Engineer: The target is a PqqD family protein from Sphingomonas: MPAAMASIRYVRAKELLEAKLGDELVALDVEGGHCFGFNAVAADIWQLLDRPIAFDALHHALTGQYEVDADECRAELRSCLADLEAQGLVRIVSGDG

The starting nanobody, numbered sequentially along the chain, is: QVQLVESGGGLVQAGGSLRLSCAASGRTESTVFMGWFRQAPGKEREFVAAIVVSGGITYYADSVKGRFTISRDNAKNTVYLQMNSLKPEDTAVYYCAAFGRLSGVYFVSGDTYWGQGTQVTVSS

In silico complex, binder last:
């Protein structure tokens, strides 16, 4: 499991129309007709997903930007990515592709 | 909790113009985008134009850029679609949409509201 997980990367699966509201982001999926809200941390995660990125790299970037507990950040990042994937906003790619 | 009423559709000859209106009422304070979509018979609904309520940034589908203009009257909470140089392929039911955000911890799907639609028919 860990070795297979190390090669997994996440990337945006859709292009959205974005509007910033302070530190937060609201985004419109014009194909589906759905609107999504991202709090400040989720908006930063969404920006990092512009290109394929591994979980550990996402985690490293967030702990470098925020004063947060590393284990708590890891749990919240997993939850955020799972929610994004369930909504079809993020897809998983594998390998050194 | 948001009601949208479209008006301004009709029959027009190719090359002509129409102006659609969409009046929003109800609890509109969380609305972030308003826009227009259209659906022709036998086709999927497609995006036409959107406007960000705050600041007025606009977006257009490639098929309507330069011909259609979306605008908003903040005082009336009304969005307009000015359609110029109309073509037969613009024939469709046009729907107004309002897209809001919900409060959330890190990620939420926002509310979407649709009008009942207004028919636009462009004859050759």
């Amino acid at each position: 499991m860990p070795a297979a997980m190390a090669s997994i990367r996440y990337v945006r699966a859709k292009e959205l129309l974005e509007a910033k509201l302070g530190d937060e982001l609201v985004a419109l999926d014009v194909e589906g007709g759905h609107c999504f809200g991202f709090n400040a941390v989720a908006a930063d995660i969404w920006q990092l997903l512009d290109r394929p990125i591994a979980f550990d790299a996402l985690h490293h970037a967030l702990t470098g930007q925020y004063e947060v507990d590393a284990d708590e950040c890891r749990a919240e990042l997993r939850s955020c990515l799972a929610d994004l994937e369930a909504q079809g906003l993020v897809r998983i790619v594998s390998g050194d592709g | 909790q948001v009601q949208l009423v479209e008006s301004g559709g009709g029959l027009v000859q190719a090359g002509g113009s129409l102006r659609l209106s969409c009046a929003a009422s109800g609890r509109t304070e969380s609305t972030v985008f308003m826009g227009w979509f259209r659906q022709a018979p036998g086709k999927e609904r497609e995006f036409v134009a959107a406007i960000v309520v705050s600041g007025g940034i606009t977006y257009y589908a490639d098929s309507v850029k330069g011909r259609f203009t979306i605008s908003r009257d903040n005082a009336k909470n009304t969005v307009y679609l000015q359609m110029n140089s109309l073509k037969p392929e613009d024939t469709a039911v046009y729907y107004c949409a309002a897209f809001g955000r919900l409060s959330g911890v890190y990620f939420v799907s926002g509310d979407t509201y649709w009008g009942q639609g207004t028919q636009v028919t462009v004859s050759s």

Analyst: Nothing here is measured in a lab; every structure and outcome is computed.

Engineer: Is complex formation favoured or disfavoured by F33->L?

Analyst: Disfavoured, the prediction says. Binder F33, in CDR1, covers the target's L17, A19, V26, A27, L28 and C35. The mutant cannot be placed reliably, perhaps because leucine covers too little of this hydrophobic patch.

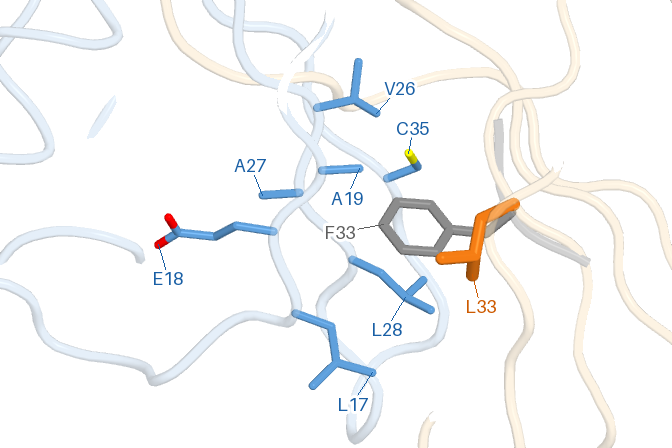
F33->L overlaid on the earlier pose near target L17, V26 and L28, with the old side chain gray, the new one orange and target residues blue. Each close-up shows one of several predicted models, with close polar atoms joined by dashes; the description keeps to bonds found in a majority of the models.

Engineer: Would ordering F33->Y/G110->R give me a better binder?

Analyst: No, a worse one is predicted, again with an uncertain pose. Tyrosine brings a hydroxyl to that greasy patch, while arginine adds bulk where CDR3's G110 pairs backbones with target C35. Either could be responsible.

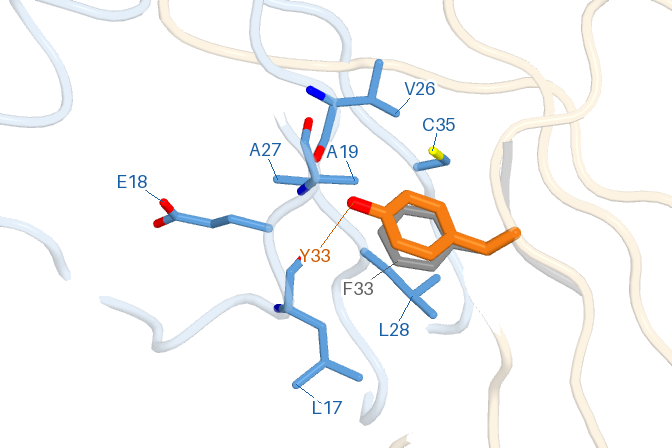
F33->Y overlaid on the earlier pose near target A19, V26 and L28.

Engineer: Estimate whether V105->D/S109->P improves, impairs or maintains binding.

Analyst: It likely improves predicted binding, making this the best design so far. In CDR3, V105's backbone hydrogen bond to target N39 gives way to a glancing contact, and proline rests against target F36 as serine did. Proline may stiffen the loop, but the contacts don't explain the gain or single out either edit.

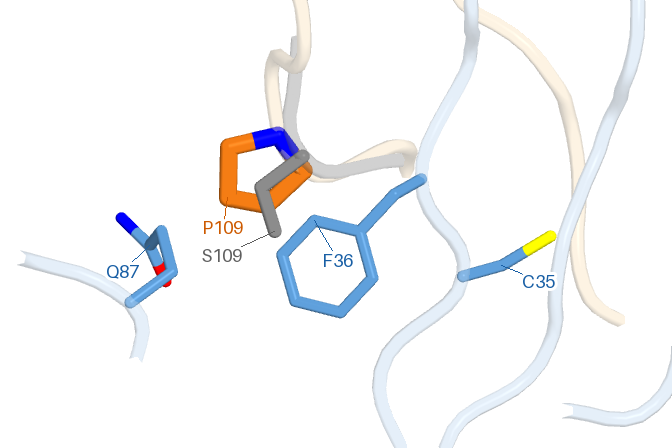
S109->P beside target C35, F36 and Q87.

Engineer: In which direction does V32->F push binding?

Analyst: Downward, as modelled. Both side chains at this CDR1 position meet target L21 and V26, and binder Y106 gains a hydrogen bond to target S79. The ring finds no new partners, but the cause of the drop is unclear.

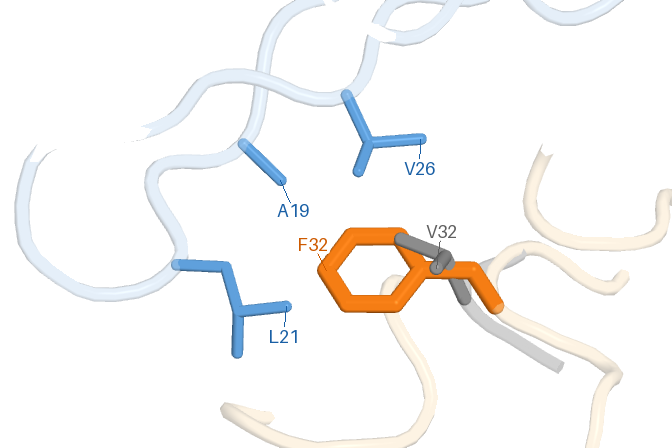
V32->F beside target A19, L21 and V26.

Engineer: Does P109->W favour or disfavour the complex?

Analyst: It is predicted to disfavour it. Tryptophan keeps proline's contact with target F36 and also reaches H34 and Q87. Losing proline's backbone restraint may outweigh the extra coverage.

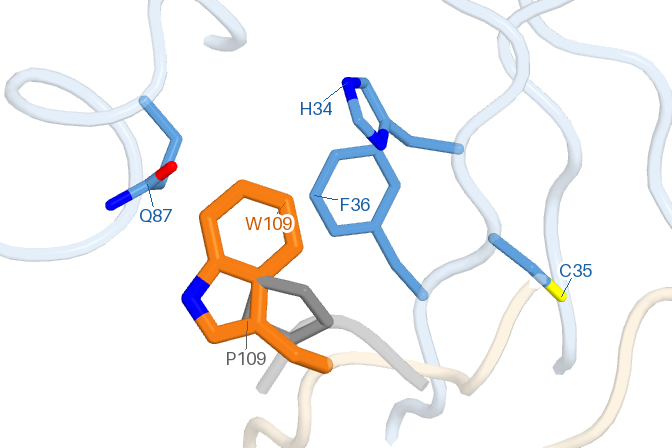
P109->W beside target H34, F36 and Q87.

Engineer: Would F33->Y/F99->Q be a better binder to order?

Analyst: No, the prediction is far worse. Binder F99, in CDR3, lies against target L28, G33 and C35, sharing L28 and C35 with binder F33. No dependable pose emerges, plausibly because both edits make one hydrophobic cluster more polar.

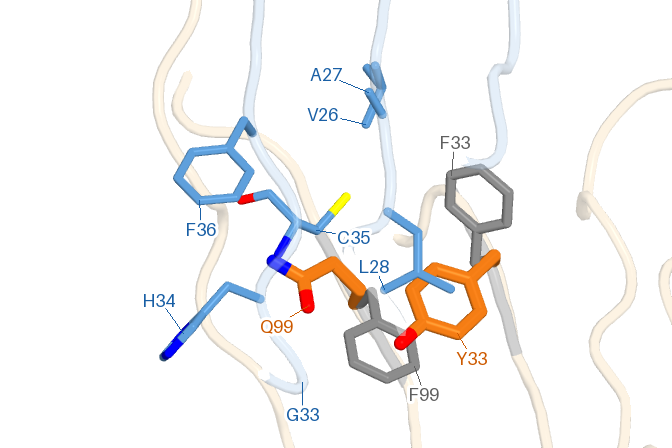
F33->Y/F99->Q overlaid on the earlier pose near target V26, L28 and C35.

Engineer: What is your estimate for F33->L/F107->R?

Analyst: It likely impairs predicted binding severely. Leucine only grazes target V26 and L28. CDR3's F107 sat among target F36, F38, D83, L84, Q87 and L89, whereas arginine keeps just D83 and loses a backbone bond to G37. The binder shifts, probably because two hydrophobic anchors are disturbed together.

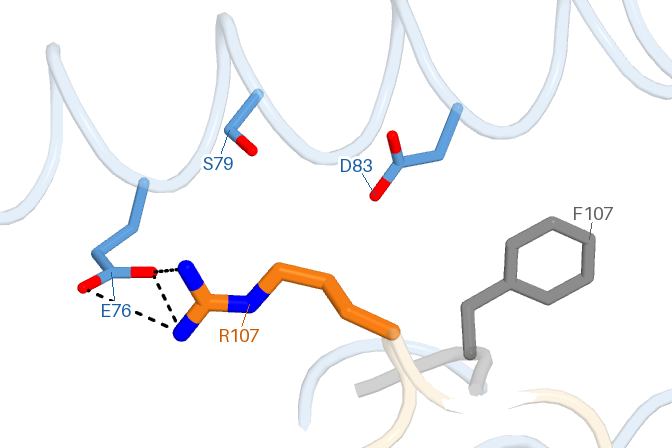
F107->R near target E76, S79 and D83, with the old binder overlaid on the new pose.

Engineer: Which way does F99->Q/Y106->S move binding?

Analyst: Down, in the prediction. Glutamine still meets target L28 and C35 but loses G33. CDR3's Y106 leaned on target N39 and C80, while serine only brushes the area around N39. Losing either ring could account for it.

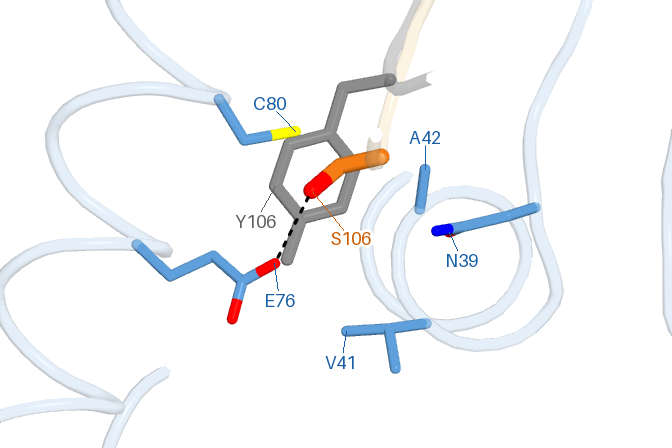
Y106->S near target N39, V41 and C80.

Engineer: Is the complex favoured or disfavoured by F99->Y alone?

Analyst: Disfavoured, as computed. Tyrosine meets the same target residues, L28, G33 and C35, so the contacts offer no explanation. Its hydroxyl may be costly to bury there.

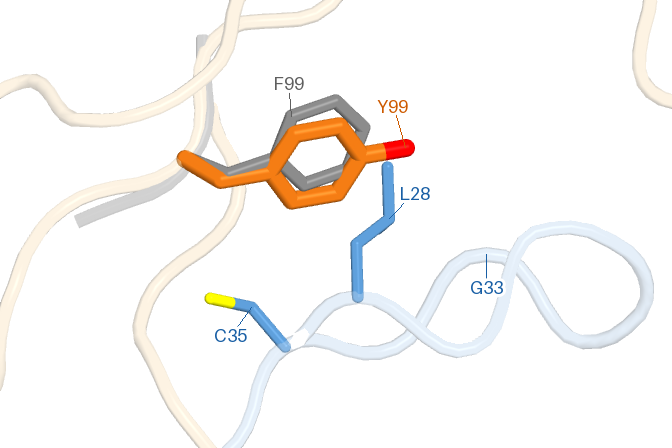
F99->Y beside target L28, G33 and C35.

Engineer: Would ordering F33->W/F99->W get me a better binder?

Analyst: No, it is expected to be worse. W33 keeps most of the target patch but loses A19, while W99 adds H34 and a hydrogen bond to the target's G33 backbone. Binder V32, V52 and I57 gain contacts too. Two larger rings may simply fit less well, despite touching more.

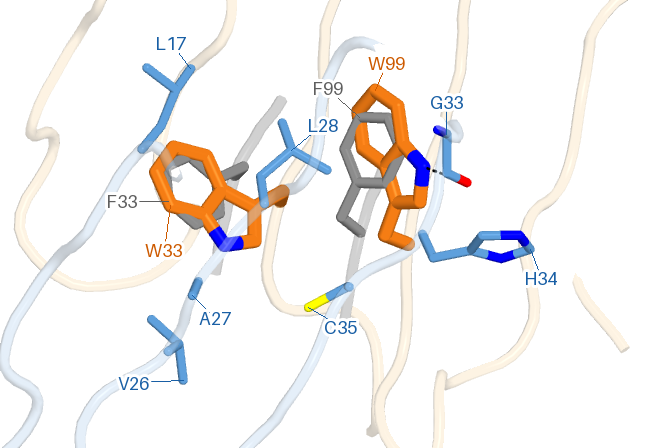
F33->W/F99->W near target L17, L28, G33 and C35.

Engineer: Does F99->R/D105->R improve, impair or maintain binding?

Analyst: It likely impairs it greatly, by prediction, and the docking becomes uncertain. One arginine replaces the ring beside target L28 and C35; the other reverses the charge near N39. Burying charge at binder position 99 is a plausible cause, though it isn't isolated.

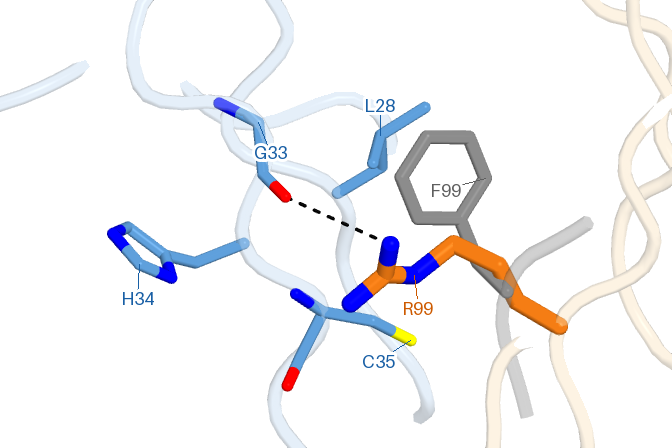
F99->R near target L28, G33 and C35.

Engineer: Where does F33->L push binding in the best design so far?

Analyst: Downward, the model says. Of phenylalanine's broad footprint on the target, leucine retains only V26. This matches the result in the starting design and suggests that hydrophobicity without the wide, flat ring is insufficient.

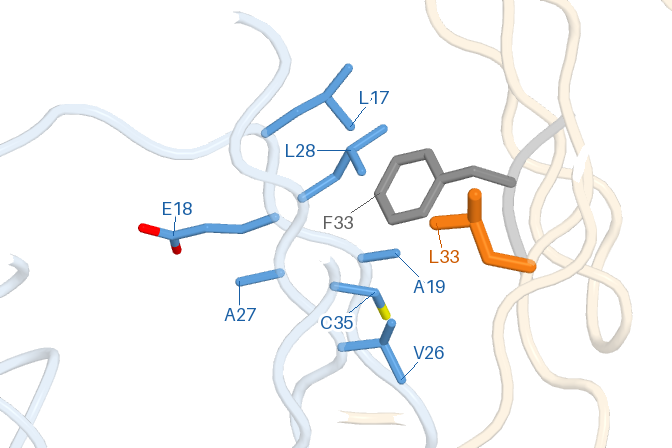
F33->L near target L17, A19, V26 and L28.

Engineer: Is complex formation favoured or disfavoured by V52->I/D111->S?

Analyst: Favoured in the prediction, so this becomes the best design so far. CDR2's I52 meets target A19, as valine did. CDR3's D111 had no consistent partner, and serine just skims target C35. Binder F47 loses target L17, and binder Y59 and T112 lose hydrogen bonds. A snugger fit or the removal of a charge might help, but the contacts don't settle it.

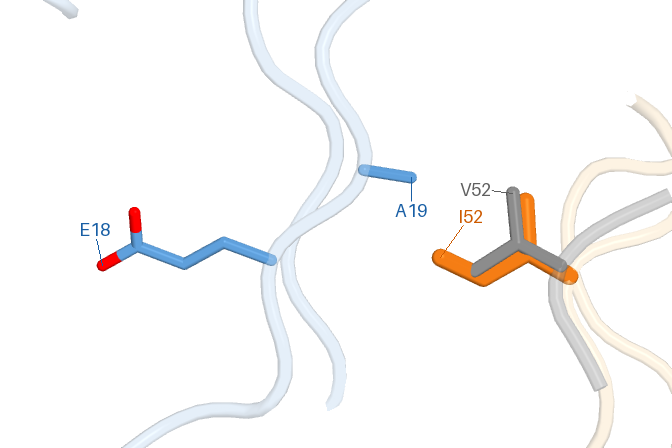
V52->I beside target E18 and A19.

Engineer: Should I expect a better binder from R101->G/V108->I?

Analyst: No, a far worse one is predicted. CDR3's R101 forms a salt bridge with target E24 and lies against V26; glycine gives up both. I108 keeps valine's backbone pairing with target G37, though not its packing there. I suspect the lost arginine, but neither edit appears alone.

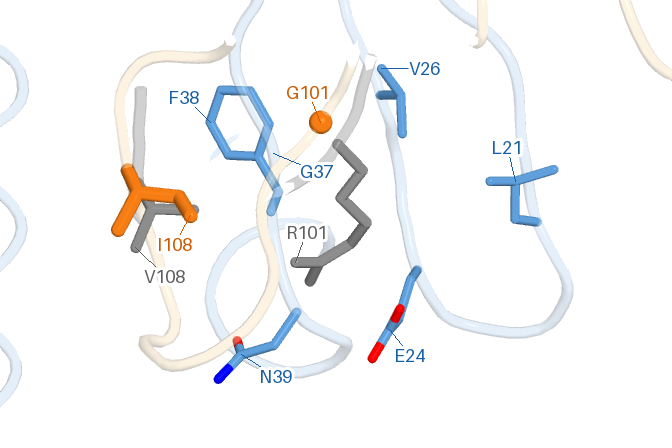
R101->G/V108->I near target E24, V26 and G37.

Engineer: Estimate the effect of F107->V on binding.

Analyst: It likely improves predicted binding, and becomes the best design so far. Valine keeps target F38, D83 and L84, gives up F36, Q87 and L89, and gains a backbone hydrogen bond to D83. Binder Y106's backbone also bonds to D83, its ring meets target N39, and binder D105 hydrogen-bonds to N39. A smaller hydrophobic side chain may let the loop settle closer.

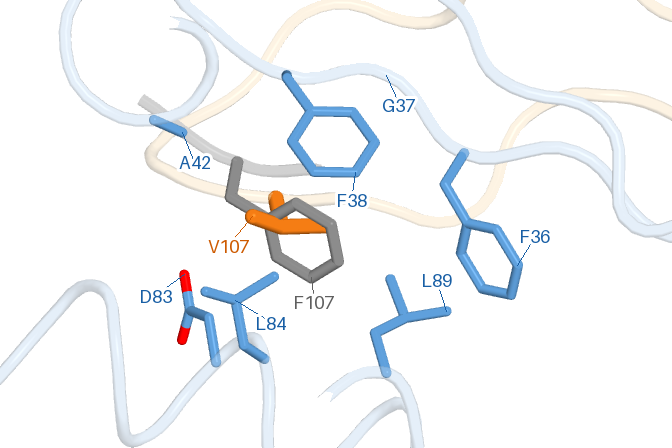
F107->V near target F38, D83 and L84.

Engineer: In which direction does D105->V/T112->Q take binding?

Analyst: Downward, as predicted. Valine loses aspartate's hydrogen bond to target N39, and binder Y106 and V107 lose their backbone bonds to D83. At CDR3 position 112, both residues only graze target G33 and H34. Aspartate may support the loop's bonding network, although glutamine could share the blame.

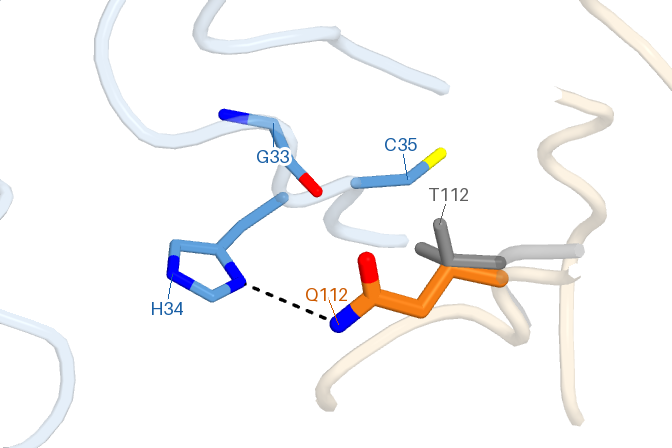
T112->Q near target G33, H34 and C35.

Engineer: Does G104->L/Y106->Q favour or disfavour the complex?

Analyst: The prediction strongly disfavours it. In CDR3, glycine skirted target N39, while leucine reaches E24. Y106 spanned target N39, V41, E76, S79 and C80, but glutamine makes only faint contacts. The hydrogen bonds from binder positions 105 to 107 to N39 and D83 disappear. Losing the ring, glycine's flexibility or both may unseat the loop.

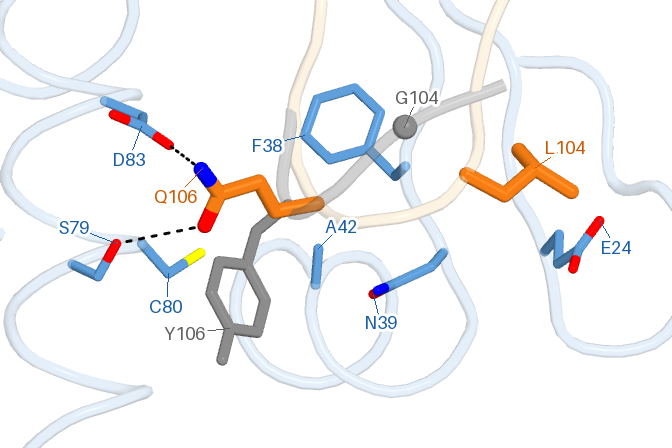
G104->L/Y106->Q near target E24, N39, C80 and D83.

Engineer: Which design comes out best overall?

Analyst: The one carrying V52->I/V105->D/F107->V/S109->P/D111->S. It is predicted to bind far better than the start, with a confidently modelled interface: QVQLVESGGGLVQAGGSLRLSCAASGRTESTVFMGWFRQAPGKEREFVAAIIVSGGITYYADSVKGRFTISRDNAKNTVYLQMNSLKPEDTAVYYCAAFGRLSGDYVVPGSTYWGQGTQVTVSS

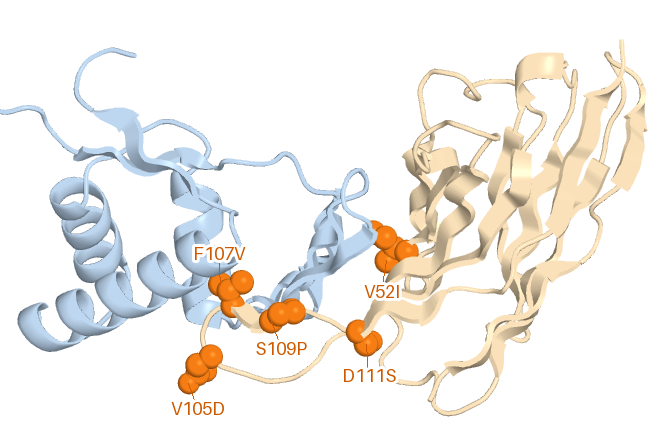
The whole final complex, with the target pale blue, the binder pale orange and side chains that differ from the start as orange spheres.

Engineer: What does this target want from a binder?

Analyst: The predictions favour phenylalanines at binder positions 33 and 99, covering the target's hydrophobic strands around V26, L28 and C35, with R101 nearby to pair with target E24. CDR3 does best with its backbone bonded to target C35, G37, N39 and D83, D105 bonded to N39, Y106 against the helices and a compact valine at 107. The predictions also prefer proline to tryptophan at 109. I52 and S111 help as a pair, with individual roles unknown.

They argue against smaller, larger or more polar replacements for the two phenylalanines, bulky rings at 32 or 109, and edit combinations that remove R101 or Y106. Fit appears to matter more here than the amount of contact.